The target is a bacterial CRM domain-containing protein.

Target sequence: MTSKQRAYLRSLAMNLTPLFQIGKSSLTPELVTAVTEGFHTHELIKITVLKNCMEDPRKIAEMLAGRTRSEVVQVIGRKIILYRPFKDEPKIILPKS

Starting nanobody, numbered sequentially along the chain: EVQLLESGGGLVQPGGSLRLSCAASGFYFRFSDMSWVRQAPGKGPEWVSGIDFNGAKTYYADSVQGRFTISRDNSKNTLYLQMNSLRAEDTAVYYCARLRSVPLSPGRPRHEVFSRGQGTLVTVSS

Co-folded model of the target and the binder:
């Protein structure tokens, strides 16, 4: 994903309401399942990492993206933005290089 | 298996009220934006109302604004439509719909129907 494409996705995600929260249990199989199900109806997902989670949000983002086959768009403070296009018919059209 | 089961339809006089319910199962209801769509006899489907996954934002077609109220109870996996001041033009089959929600510009999501139920008939007649 190019810098231009990432910046575009960040602009789309700016005002998204977080769909998920990550607490002290951090990355769990249940969270991976829930985020994967969220991508059936969303291409961009915002997640809040709560203060009681001791893991680095950047590390969580990379691990969660890998397990859900999504891309990390942004990690800012305790917010994670993930992107995964719909398999058959992507709705977000990324700018070309 | 995803199920959306509408209820609460019936025959009502003009000016009357009805409350529609939609029981949802087989998916994470609290993560889904939802809507009501209606289809009058011999016409195409018409979007009526929508609600964000957490209930914070609601939306209405101009034809129902001020008369209908959409709501949800995420603890009961249930979507509602309170319909007041009903008119003959409101006669239709009403469908509960699960939406896909994709932002196409900053702060403006695009919604499309991902699945819907079998519908409940509302007839407004004297």
């Amino acid at each position: 994903m190019t810098s231009k494409q990432r910046a575009y996705l960040r602009s789309l995600a700016m005002n998204l309401t977080p769909l998920f929260q990550i607490g002290k249990s951090s990355l769990t199989p249940e969270l991976v399942t829930a985020v994967t199900e969220g991508f059936h109806t969303h291409e961009l997902i915002k997640i809040t990492v709560l203060k009681n989670c001791m893991e680095d949000p950047r590390k969580i983002a990379e691990m969660l993206a890998g397990r859900t086959r999504s891309e990390v768009v942004q990690v800012i403070g305790r917010k994670i933005i993930l992107y995964r296009p719909f398999k058959d018919e992507p709705k977000i059209i990324l700018p070309k290089s | 298996e995803v199920q959306l089961l509408e209820s609460g339809g019936g025959l009502v006089q003009p000016g009357g009220s009805l409350r529609l319910s939609c029981a949802a199962s087989g998916f994470y209801f609290r993560f889904s934006d939802m809507s009501w769509v209606r289809q009058a006899p011999g016409k195409g489907p018409e979007w009526v109302s929508g609600i964000d996954f957490n209930g914070a934002k609601t939306y209405y077609a101009d034809s129902v604004q001020g008369r209908f109220t959409i709501s949800r109870d995420n603890s009961k996996n249930t979507l509602y439509l309170q319909m007041n001041s009903l008119r003959a033009e409101d006669t239709a089959v009403y469908y509960c719909a699960r939406l896909r929600s994709v932002p196409l510009s900053p702060g403006r999501p695009r919604h499309e129907v991902f699945s819907r139920g079998q519908g409940t008939l509302v007839t407004v007649s004297s």

All structures and binding effects described here are predicted by computation, and none has been measured.

## Variant 1: F53I/R100F

The starting nanobody is the first template. Its F53, in CDR2, rests on target T17 and L19, while R100, in CDR3, hydrogen-bonds to the target's H40 backbone and lies against T41 and F86. The predicted effect of F53I/R100F is negative. No reliable bound structure emerges. A phenyl ring cannot supply arginine's hydrogen bond, but either change could be responsible.

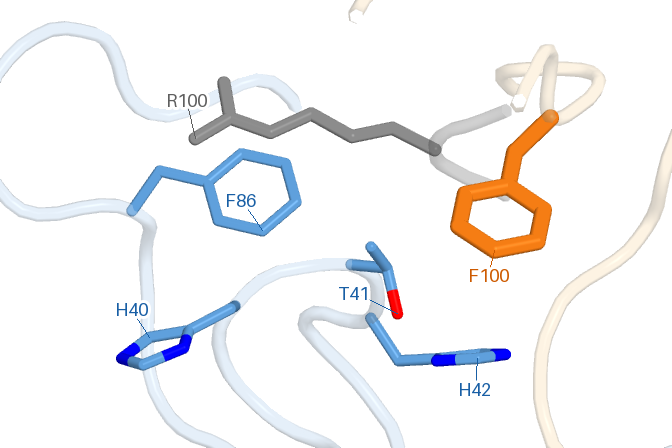
R100F overlaid on the template's pose, with the old side chain gray, the new one orange and target H40, T41, H42 and F86 blue. The close-ups each come from a single predicted structure, whose polar contacts are dashed; only those that persist from model to model count as bonds in the text.

## Variant 2: F31L/R98G

F31 in CDR1 sits against target L19 and F20, and R98 in CDR3 grazes target T41. Predicted affinity is lower with F31L/R98G. The binder's placement becomes uncertain; an altered hydrophobic fit or a looser CDR3 base might contribute.

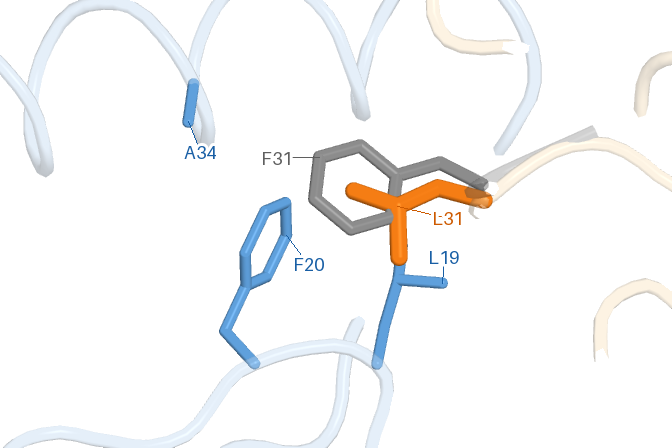
F31L overlaid on the template's pose, with target L19, F20 and A34.

## Variant 3: E112D

E112 in CDR3 forms a salt bridge with target K91. Shortening it to aspartate is expected to hurt, and the model finds no dependable arrangement. Since the charge is unchanged, glutamate's extra reach probably matters.

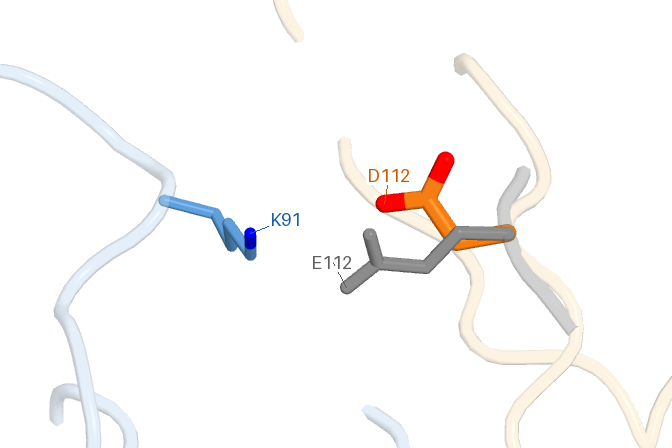
E112D beside target K91.

## Variant 4: Y28R/R100V

Y28 in CDR1 leans on target helix residues A34 and E37, and binder R100 meets target H40, T41 and F86. Y28R/R100V is predicted to bind more weakly. Its contacts cannot be assigned, but losing either the aromatic ring or the hydrogen bond to H40 is a plausible cause.

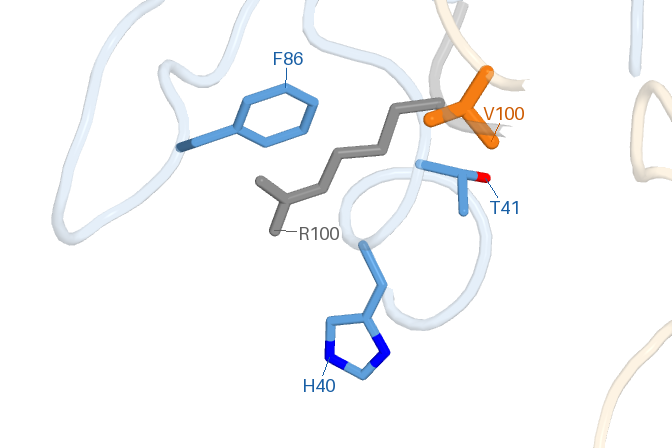
R100V overlaid on the template's pose, with target H40, T41 and F86.

## Variant 5: R30G/F53R

R30 in CDR1 has no consistent partner, whereas binder F53 covers target T17 and L19. Together, R30G/F53R is predicted to be damaging, with no clear binding geometry. A charge may suit L19 poorly, though glycine could also unsettle CDR1.

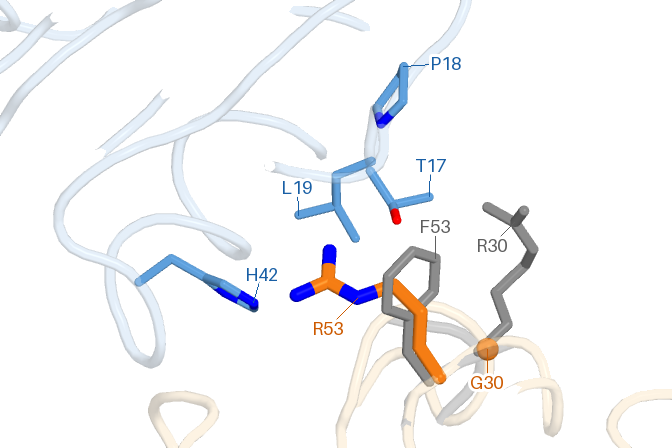
R30G/F53R overlaid on the template's pose, with target T17, P18, L19 and H42.

## Variant 6: F53W/F114W

Two binder rings grow: F53, over target T17 and L19, and F114 in CDR3, against target T41. Predicted affinity is lower. The complex is poorly defined, so crowding by either tryptophan is only a possibility.

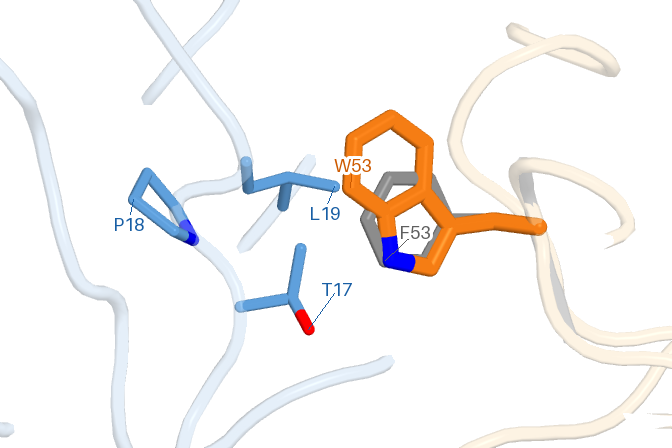
F53W overlaid on the template's pose, with target T17, P18 and L19.

## Variant 7: Y28K/F53V

These changes remove the binder rings facing target A34 and E37 (Y28) and target T17 and L19 (F53). The pair is expected to hurt. The variant cannot be placed reliably. Lysine could in principle pair with E37, but broad, flat surfaces may be worth more at one or both sites.

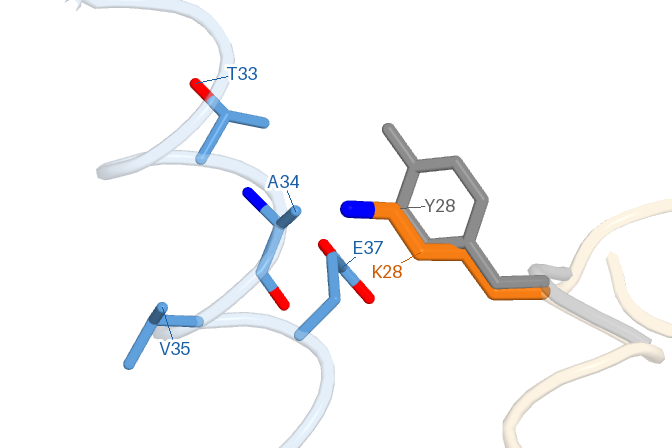
Y28K overlaid on the template's pose, with target T33, A34, V35 and E37.

## Variant 8: F31S/P106H

Binder F31 contacts target L19 and F20, and P106 in CDR3 touches target S11. For F31S/P106H the predicted effect is negative, and the interface is unresolved. Small, polar serine probably covers the hydrophobic patch poorly, while replacing proline may relax the loop.

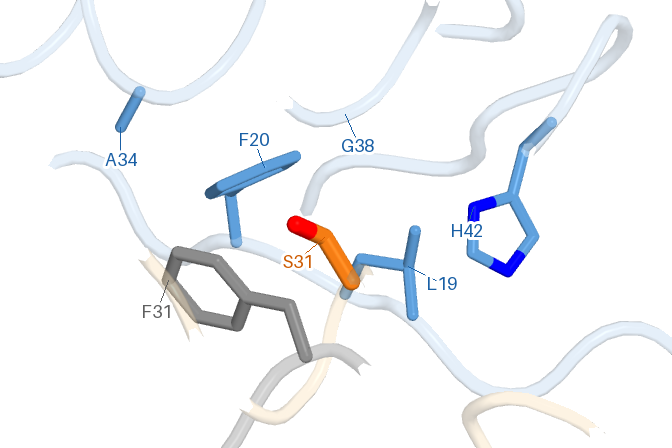
F31S with target L19, F20, A34, G38 and H42.

## Variant 9: S32N

S32 in CDR1 makes no lasting contact with the target. With asparagine there, predicted affinity is far higher. N32 hydrogen-bonds to target T41, apparently because its longer amide spans a gap that serine cannot. In CDR3, L104 gains contact with target I92, and P106 leaves target S11. This variant becomes the template.

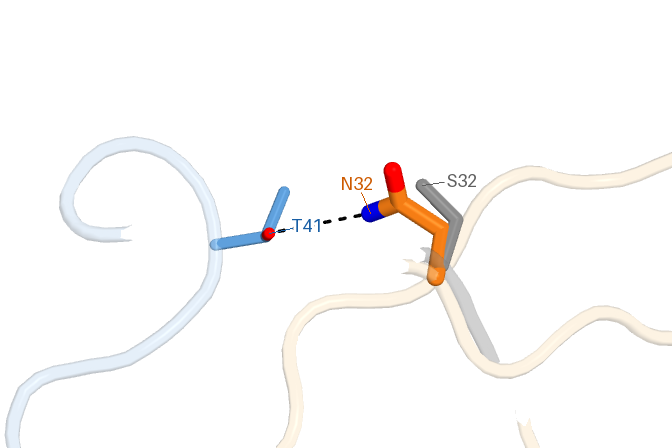
S32N beside target T41.

## Variant 10: Y28F/F114L

Binder Y28, against target A34 and E37, loses its hydroxyl, and F114, against target T41, loses its ring. The variant is predicted to bind much more weakly than the new template. Without a trustworthy structure, this pair alone cannot show which loss matters.

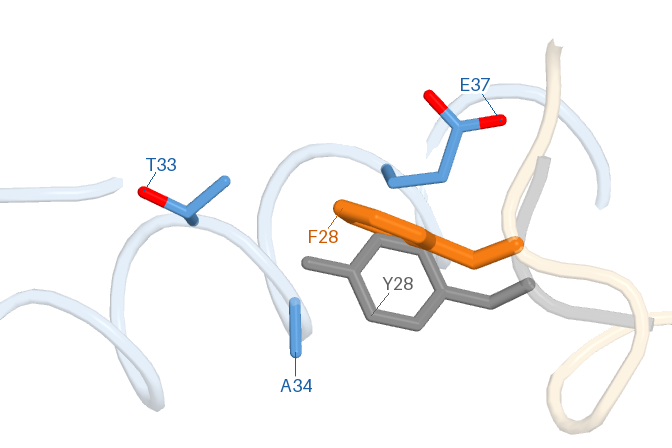
Y28F with target T33, A34 and E37.

## Variant 11: N32V/F114L

Both binder residues meet target T41, N32 through a hydrogen bond and F114 through its ring. N32V/F114L is predicted to be severely damaging, and no settled complex results. Valine's side chain cannot hydrogen-bond, although F114L, shared with the previous variant, is also a suspect.

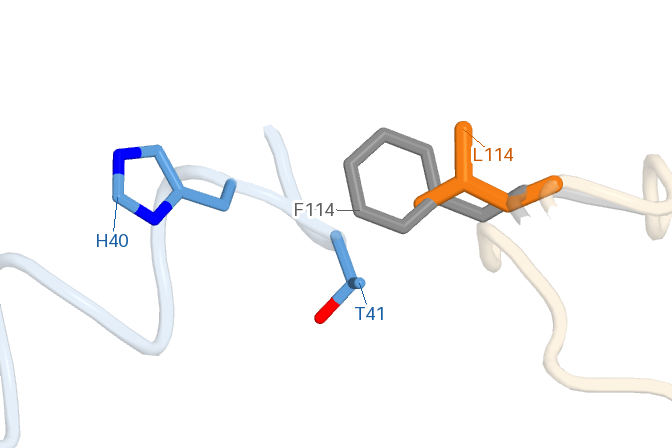
F114L with target H40 and T41.

## Variant 12: S101E

S101 in CDR3 shares a backbone-to-backbone hydrogen bond with target T41. The predicted effect of glutamate here is strongly negative. The binding geometry is uncertain, but such a close approach of the main chains may leave little room for a long, charged side chain.

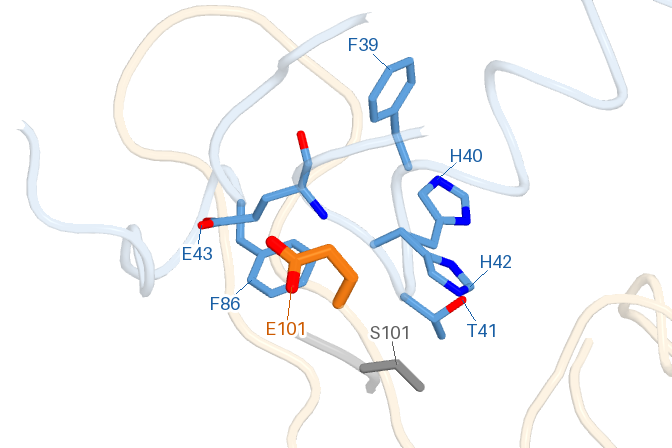
S101E overlaid on the template's pose, with target F39, H40, T41, H42, E43 and F86.

## Variant 13: F31Y/V102I

Binder F31 lies on target L19 and F20, while V102 in CDR3 nestles among target F86, K91 and I92. F31Y/V102I is predicted to bind more tightly. Y31 keeps the same partners, and I102 rests mainly on K91. Binder Y28 gains target T33, binder P103 trades target L16 for I92, and binder L104 leaves I92. The loops may seat better, though neither change can be credited alone. Both enter the template.

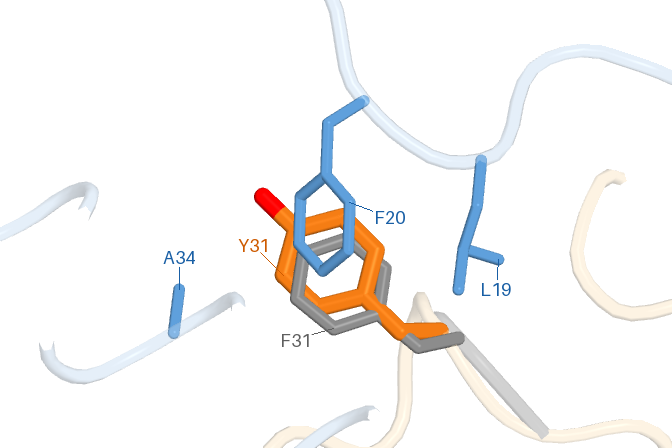
F31Y with target L19, F20 and A34.

## Variant 14: S101G/S105G

Two CDR3 serines become glycine: S101, backbone-bonded to target T41, and S105, which brushes target L12. Predicted affinity is far lower, and the binder has no well-defined position. Glycine can still make a backbone bond, so added loop flexibility is a likely explanation.

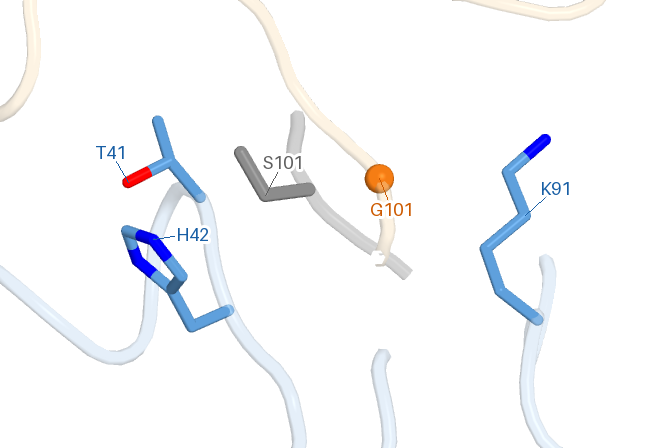
S101G with target T41, H42 and K91.

## Variant 15: Y28F

Binder Y28 now lies along target T33, A34 and E37. On its own, Y28F is predicted to be tolerated, with affinity about unchanged. F28 retains those contacts, suggesting that the ring does the work. This also points to F114L as the problem in variant 10, although the template differed there. Y28 stays.

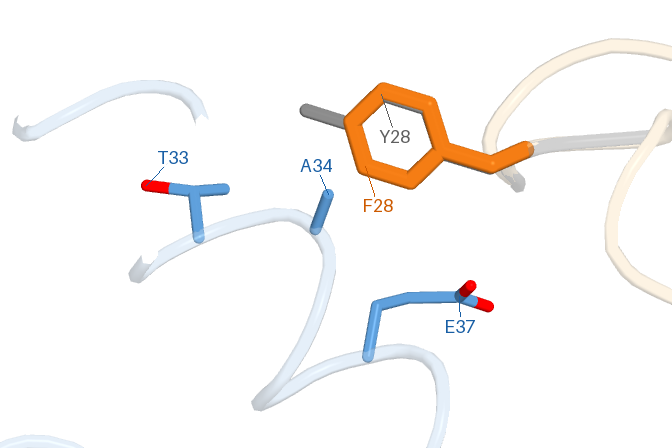
Y28F beside target T33, A34 and E37.

## Variant 16: L104T/P109I

In CDR3, L104 only skims target L12, and P109 has no regular partner. The predicted effect of L104T/P109I is positive. T104 lightly touches target Y8 and L12, I109 grazes target L16, and binder R100 comes near the like charge of target K91. These contacts do not explain the gain, which might reflect loop shape. Both changes are carried forward.

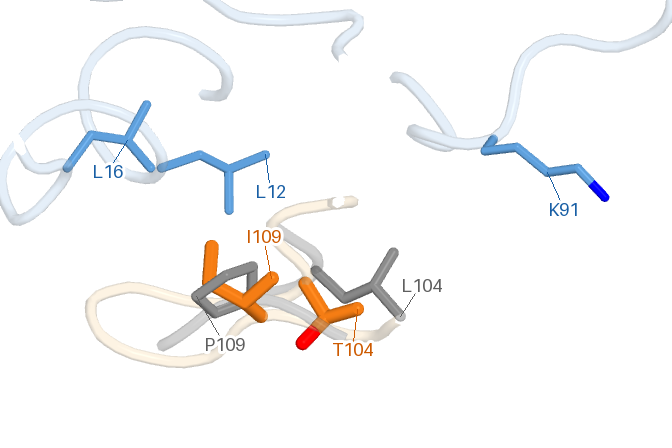
L104T/P109I with target L12, L16 and K91.

## Variant 17: Y31V/S105V

Binder Y31 covers target L19 and F20, and S105 just reaches target L12. With valine at both positions, the predicted effect is neutral. V31 keeps the hydrophobic contacts and adds a backbone hydrogen bond to target H42, V105 remains marginal, and binder R98 loses contact with target T41. Gains and losses may cancel, and position 31 apparently can do without a ring. The template is unchanged.

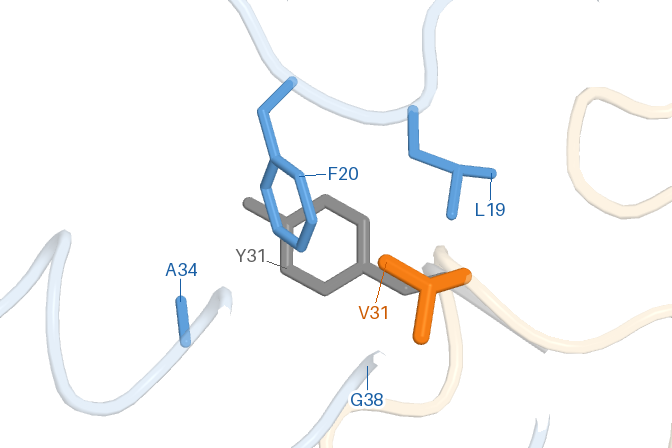
Y31V with target L19, F20, A34 and G38.

## Variant 18: N32S/I102D

Binder N32 hydrogen-bonds to target T41, and in this template I102 contacts target F86 and K91. N32S/I102D is expected to hurt badly. S32 has no stable contact, and D102 touches only K91, without a salt bridge. Binder P103 loses target L12 and L44. Binder S101 gains target H42, T104 settles against target L12 and I92, and R100 no longer sits near K91, but this evidently falls short. The lost hydrogen bond, the charge at a hydrophobic site, or both could account for the drop.

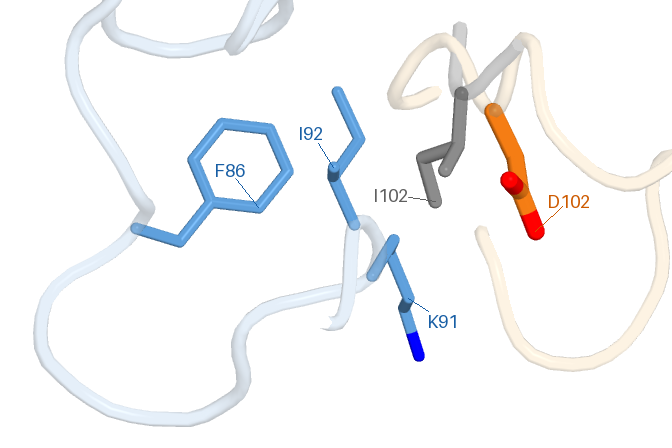
I102D with target F86, K91 and I92.

## What the predictions favor

The best design is variant 16, which carries F31Y/S32N/V102I/L104T/P109I. Its interface is modelled with confidence, and its predicted affinity is far higher than that of the starting nanobody.

Final sequence: EVQLLESGGGLVQPGGSLRLSCAASGFYFRYNDMSWVRQAPGKGPEWVSGIDFNGAKTYYADSVQGRFTISRDNSKNTLYLQMNSLRAEDTAVYYCARLRSIPTSPGRIRHEVFSRGQGTLVTVSS

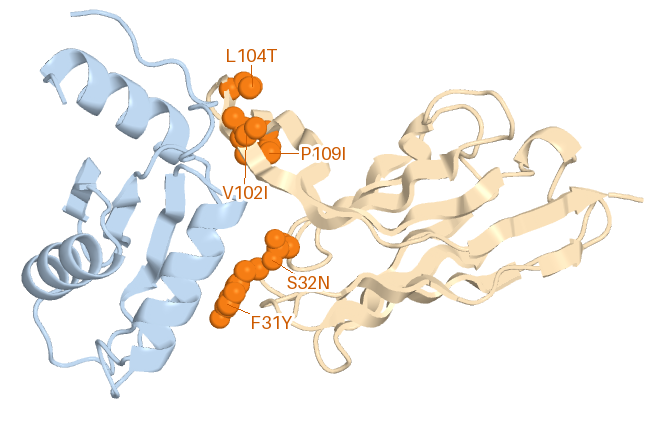
The final complex, with the target pale blue, the binder pale orange and side chains that differ from the start as orange spheres.

The predictions favor a binder that surrounds target T41, with asparagine at 32 for a hydrogen bond, serine at 101 where the backbones pair, and phenylalanine at 114. Long charged side chains complete this region: in the final model, binder E112, R98 and R100 form salt bridges with target K91, E37 and D88, respectively.

Nonpolar contacts carry much of the rest. The favored binder has a tyrosine or phenylalanine ring at 28 along the target helix, a hydrophobic surface at 31 over target L19 and F20, and phenylalanine at 53 over target T17 and L19. Its I102 meets target F86 and K91, and its P103 meets target L12, L44 and I92.

Single changes argue against shortening binder E112 or placing glutamate at 101. Paired changes suggest, less firmly, avoiding charges at 28, 53 and 102, serine or leucine at 31, replacements for R100 or F114, and extra glycines in CDR3.